User: The target is a tail-completion protein: MINVRELEEEIKKIIEPTIKGKIFPVYKGEERGEREIDIYIGSLPPDSEKTIIPAITIRVTGAKNTLEQKKLSVLISIGIFSETSEDGYLKICNLTQEIFEKVMEIGVINNRFEILPEAEWNLPEAQPYPYFLGFIDLNIIYEKDYRKDADNWINGGD

The starting minibinder, 66 residues long, is: NIYEELKEFFLEAFENFAKEQKEKGNKNIREDLISLEDAFKRFFSLFGGDFDDLEKELREIIKEYK

Here is the predicted structure of the unmutated complex.
Amino acid sequence: MINVRELEEEIKKIIEPTIKGKIFPVYKGEERGEREIDIYIGSLPPDSEKTIIPAITIRVTGAKNTLEQKKLSVLISIGIFSETSEDGYLKICNLTQEIFEKVMEIGVINNRFEILPEAEWNLPEAQPYPYFLGFIDLNIIYEKDYRKDADNWINGGD
Amino acid sequence: NIYEELKEFFLEAFENFAKEQKEKGNKNIREDLISLEDAFKRFFSLFGGDFDDLEKELREIIKEYK
């Protein structure tokens, strides 16, 4: 059985260094503030006194079985607030791209989840000003790579 | 409830976007609203929850525009 939570937690750990120390504007009614962006996995957390955005969410959105492997779809969603469309577009574009590139650098997670090169990031054509969204779509295979298991028997390594 | 907060948040943003685009004379408001609904749906997919209620409200708004 695939531990979806494990995959989501590991992706969170990969993203955390990228966003650490980055401060984003917050809008709550008439009040303004700023805080670090939050990362949520699986379902959103219970009630909180703070606003949801700025946020990153990570979720396994589906799975497909093949003859030899299970393919997982992962969605990373990014939402920020900005007072202007130009600043908001630039920030969401840069943040989404930076996270995408960081995740794609990893390749294999926990020796069991392989991040496939068929991945993309995108922004909606229309952004819901003053909120700006970005999306990352990953494809991940989960299998005990028969070759990796055989390497343990034959070579004692990769 | 975070789900309800996020729903209200996006509904307000959706309505404000539609009003602003109409004031700007956007000829493609309906297509832009559909695109925005798709973005919200993708963002909400993380909840596994009932996006249908929000989708229903968004579609009623879309019907008000050509």

What is the site like?

Expert: The target's strands present T57, L75, S77, Y131, L133 and F135, along with charged R59 and D137. Its loops contribute L44, S48 to I53, and P124 to P128. All structures and binding outcomes here are computed predictions, not laboratory measurements.

User: Does the mutant E5D, A39S, R42K weaken or strengthen the binder's grip?

Expert: It greatly strengthens the predicted grip. The start has no reliable placement, whereas here D5 in helix 1 forms a salt bridge with target K50. In helix 2, S39 rests on target P124, and K42 lies across target L75 and F135 to pair with D137. These charge pairs may anchor the helices, though no swap is isolated. This becomes the incumbent, the best design so far, on which further swaps are made.

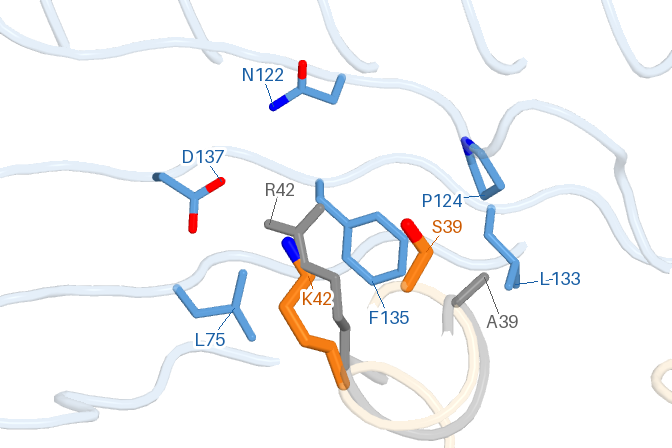
R42K and A39S near target L75, P124, F135 and D137, with old side chains gray, new ones orange and target residues blue. Only one of the repeated predictions is pictured each time, with dashes for its possible hydrogen bonds; the text goes by what most predictions agree on, which may be fewer bonds.

User: So if I introduce L46F and F47S, does binding go down?

Expert: Yes, predicted binding drops. The binder shifts, and F46 keeps leucine's contacts with target L44 and T57 but loses R59 and S77. S47 still touches target L44. The ring may fit poorly at 46, or be missed at 47. The incumbent stays.

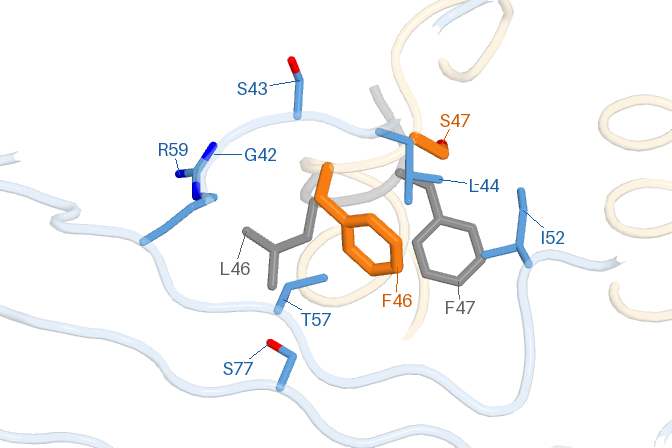
L46F and F47S near target L44, T57, R59 and S77.

User: Is binding better after L6V and L36V, or not?

Expert: No, it is predicted to be worse. Position 6 loses target Y131, while 36 keeps target A126 but loses P124. Despite new contacts elsewhere, the salt bridge to target D137 and the backbone bond to target L44 also go. Valine may be too short.

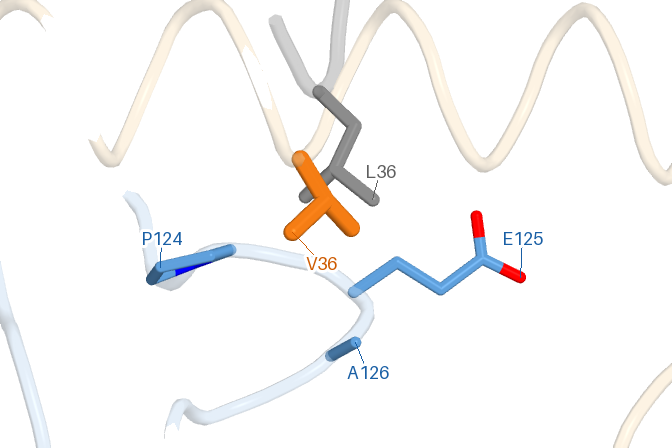
L36V near target P124, E125 and A126.

User: What would you expect from F9M, A13F and L36K?

Expert: Expect much weaker binding, with no dependable docking. In the incumbent, F9 lies against target P128, P130 and Y131, A13 grazes that loop, and L36 meets target P124 and A126. Losing a ring, crowding the loop or burying a charge could each be responsible.

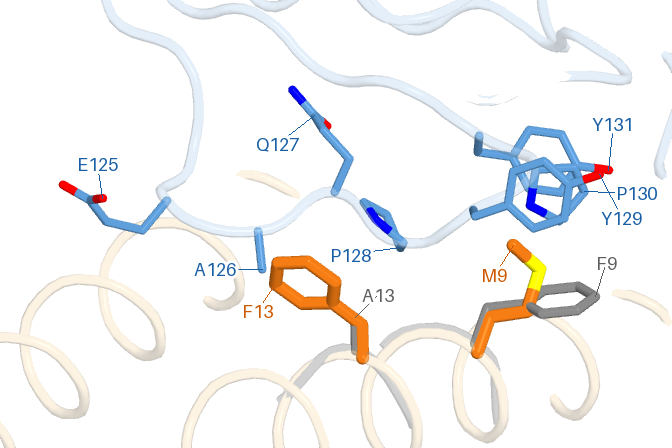
F9M and A13F overlaid on the incumbent's pose, near target A126, P128 and Y131.

User: Do I2E, A13Y and L36G strengthen or weaken the complex?

Expert: They weaken the modelled complex sharply, leaving its arrangement uncertain. I2 sits against the target loop containing E49, which might repel glutamate. Tyrosine may crowd target P128, and glycine removes the side chain covering target P124 and A126.

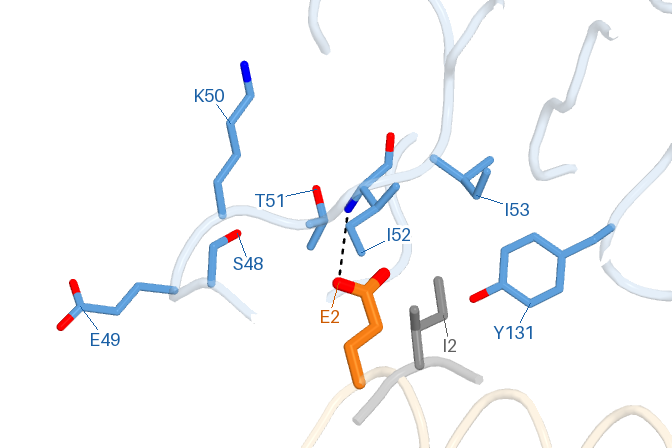
I2E near target E49, K50, I52 and I53.

User: Would S45L, L46K and F47I bind any differently from the incumbent?

Expert: Yes, far more weakly in the prediction, with no clear placement. The incumbent's S45 backbone bonds to target R59, L46 touches target T57, R59 and S77, and F47 meets target L44. Lysine beside that arginine is one plausible problem.

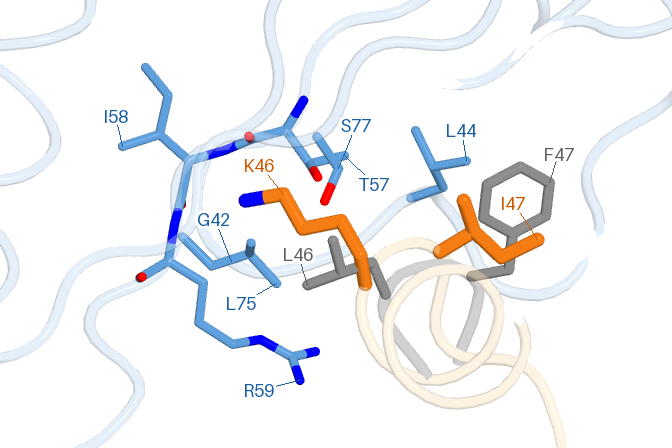
L46K and F47I overlaid on the incumbent's pose, near target L44, T57 and R59.

User: Do F9I and F40N weaken or strengthen the grip?

Expert: They greatly weaken the predicted grip, and no trustworthy pose emerges. Isoleucine cannot offer F9's flat face to target P128, P130 and Y131. F40 only brushes the target, but polar asparagine there might disturb the binder's own core.

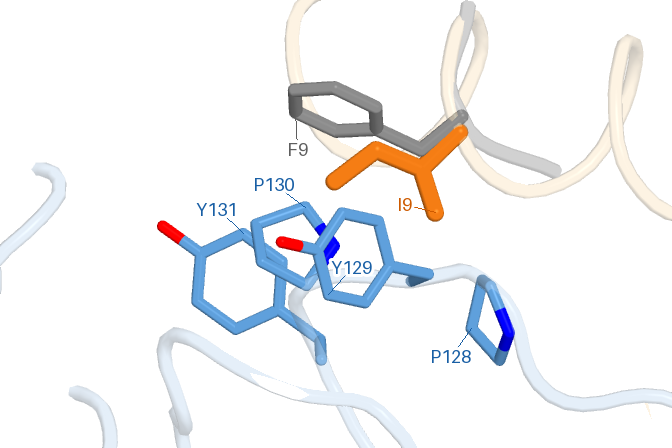
F9I overlaid on the incumbent's pose, near target P128, P130 and Y131.

User: If I introduce Y3S, F17S and S45Y, does binding go down?

Expert: Yes, computed binding falls steeply, and the placement becomes unreliable. Y3 has no consistent target contact in the incumbent, but F17 covers target E125 and A126. Losing that cover, or adding bulk near target R59, may hurt.

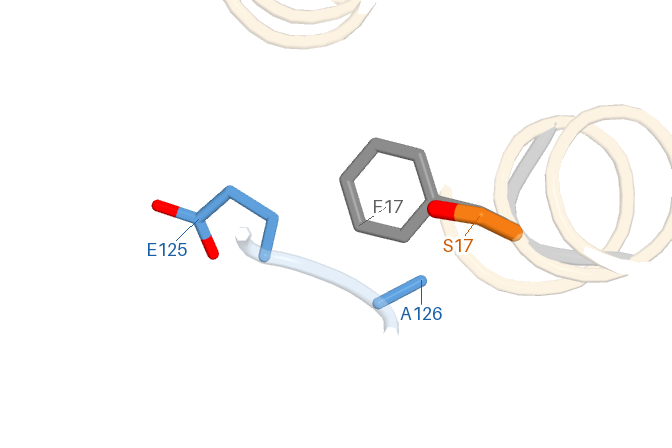
F17S overlaid on the incumbent's pose, near target E125 and A126.

User: Is binding better after F9V and A13I?

Expert: No, it is predicted to be far worse, without a credible pose. Valine removes the ring lying on target Y131, and isoleucine adds bulk beside target P128. Both also branch near the backbone, which helices tend to disfavor.

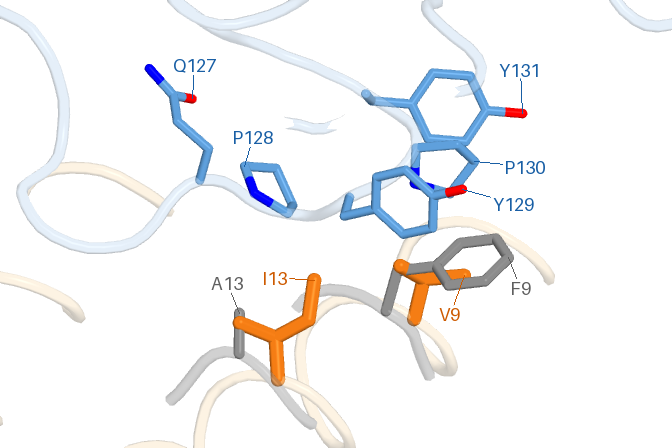
F9V and A13I near target P128, P130 and Y131.

User: What would you expect from D32L and L46G?

Expert: Expect stronger binding, probably. Position 32 has no stable target contact before or after. G46 only grazes target T57 and R59, giving up leucine's packing and its backbone bond to target L44. The binder shifts: L6 trades target Y131 for I52, F10 trades target P128 for I53 and Y131, and F9 leaves target P130. Less bulk may allow this reseating, though D32L could contribute. Both swaps join the incumbent.

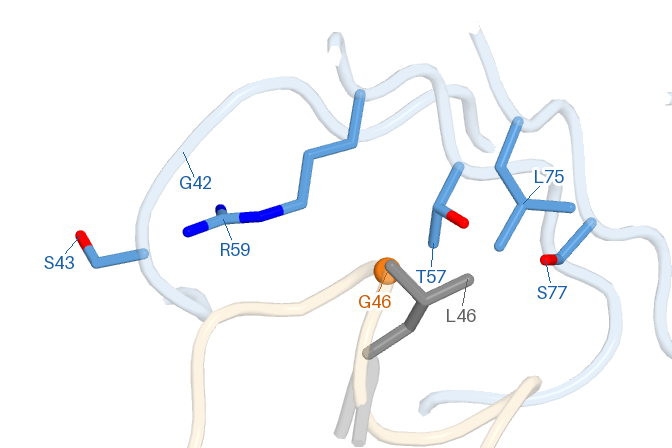
L46G near target T57, R59 and S77.

User: Do I2L, F10A and F43Y strengthen or weaken the complex?

Expert: They weaken it greatly in the prediction. A10 loses the ring's hold on target I53 and Y131, and L2 exchanges target K50 for L44. Y43 keeps F43's packing and adds a hydrogen bond to the backbone of target I52. Lost hydrophobic cover at 10 is a likely cause, though not isolated.

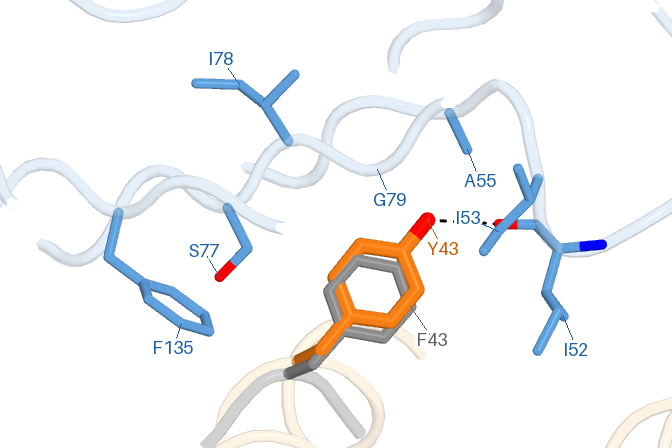
F43Y near target I52, I53, S77 and F135.

User: Would L6K, F10Y and G48R bind any differently?

Expert: Yes, more weakly as modelled. The binder moves, and K6 abandons leucine's packing on target I52 and I53, instead touching T51 and bonding to the S48 backbone. Y10 keeps F10's partners, and R48 hardly reaches the target. Those isoleucines probably prefer a nonpolar neighbor.

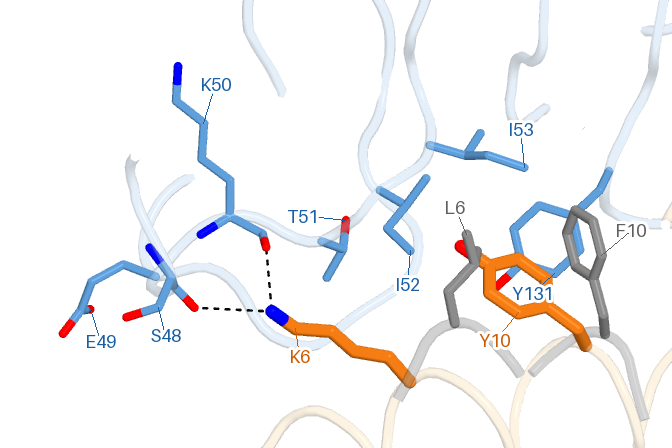
F10Y and L6K near target S48, I52, I53 and Y131.

User: Do A13M and G48Y weaken or strengthen the grip?

Expert: They weaken the predicted grip severely. M13 keeps target P128 but loses Y131, and Y48 finds no lasting partner. Helix 1 also loses contacts with target I52 and I53, suggesting that bulk at 13 levers it away.

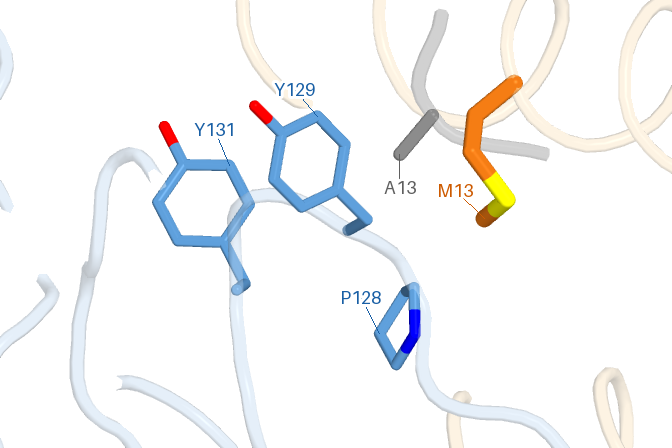
A13M near target P128, Y129 and Y131.

User: So if I introduce K42N alone, does binding go down?

Expert: Yes, predicted binding drops. N42 still touches target F135 but loses L75 and the D137 salt bridge. Shorter and neutral, asparagine apparently replaces neither lysine's reach nor its charge. K42 stays.

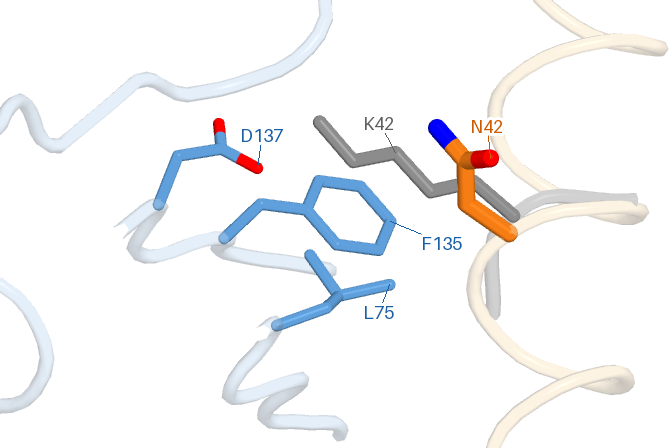
K42N near target L75, F135 and D137.

User: Is binding better after I2K, K19E and G46V, or not?

Expert: No, the prediction is worse. K2 trades packing on target K50 and I52 for a bond to the S48 backbone, while position 19 stays out of contact. V46 presses on target T57, L75 and S77, the binder shifts, and F10 loses target I53 and Y131. Valine may undo the seating that glycine allows.

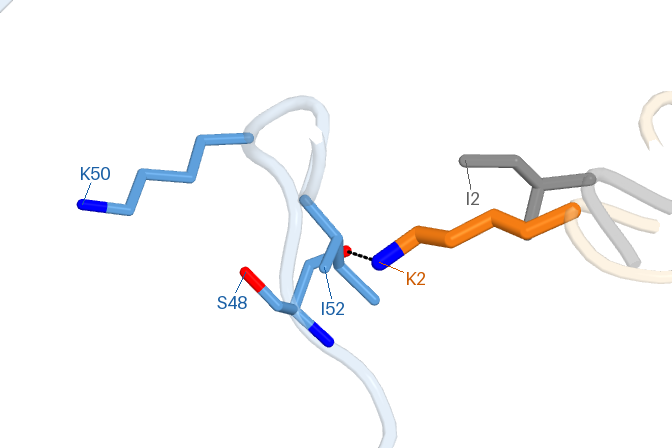
I2K near target S48, K50 and I52, with the incumbent overlaid on the mutant's pose.

User: What would you expect from I2K by itself?

Expert: Expect much stronger binding. K2 keeps isoleucine's contacts with target K50 and I52 and adds S48 and E49. A long chain with a positive tip plausibly suits this polar, partly acidic loop, although no salt bridge appears. Elsewhere, F9 gains target Y27, F10 gains target L133, and F47 bonds backbone to backbone with target L44. This becomes the incumbent, and it points to G46V or K19E as the previous mutant's problem.

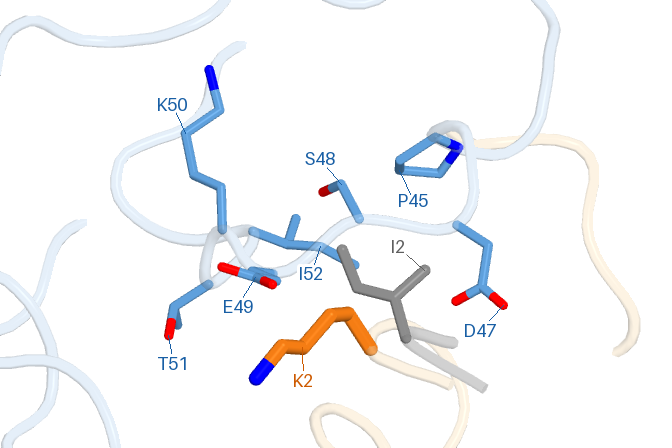
I2K near target S48, E49, K50 and I52.

User: Which design is best overall?

Expert: The one carrying I2K, E5D, D32L, A39S, R42K and L46G, confidently placed and predicted to bind far better than the start: NKYEDLKEFFLEAFENFAKEQKEKGNKNIRELLISLEDSFKKFFSGFGGDFDDLEKELREIIKEYK

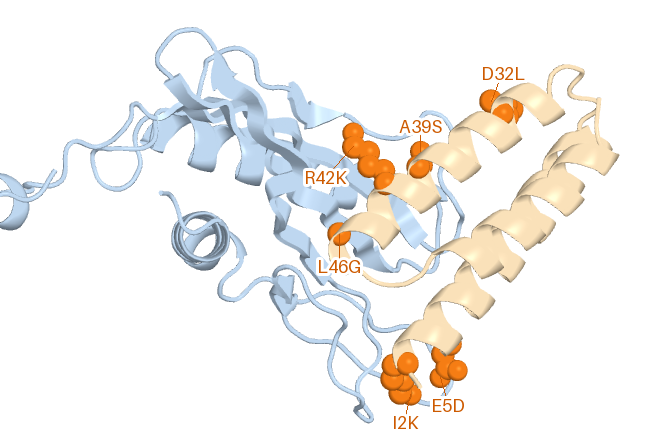
The final complex, with the target pale blue, the binder pale orange and changed side chains as orange spheres.

User: What does this target want from a binder?

Expert: The predictions favor a hydrophobic face flanked by two lysines. Single swaps support both: K2 along the target's S48 to I52 loop, and K42 reaching target D137.

The rest is inferred from contacts and combined swaps. The favored face has aromatic F9 and F10 around target Y131, F43 on target I53, L133 and F135, and F47 by target Y40 and P45. It places L6 on target I52 and I53, F17 and L36 by target A126, and small residues at binder positions 13, 39 and 46.

The predictions argue against enlarging A13 or G46, stripping the rings from F9 or F10, shortening or charging L6 or L36, and giving up K42's salt bridge.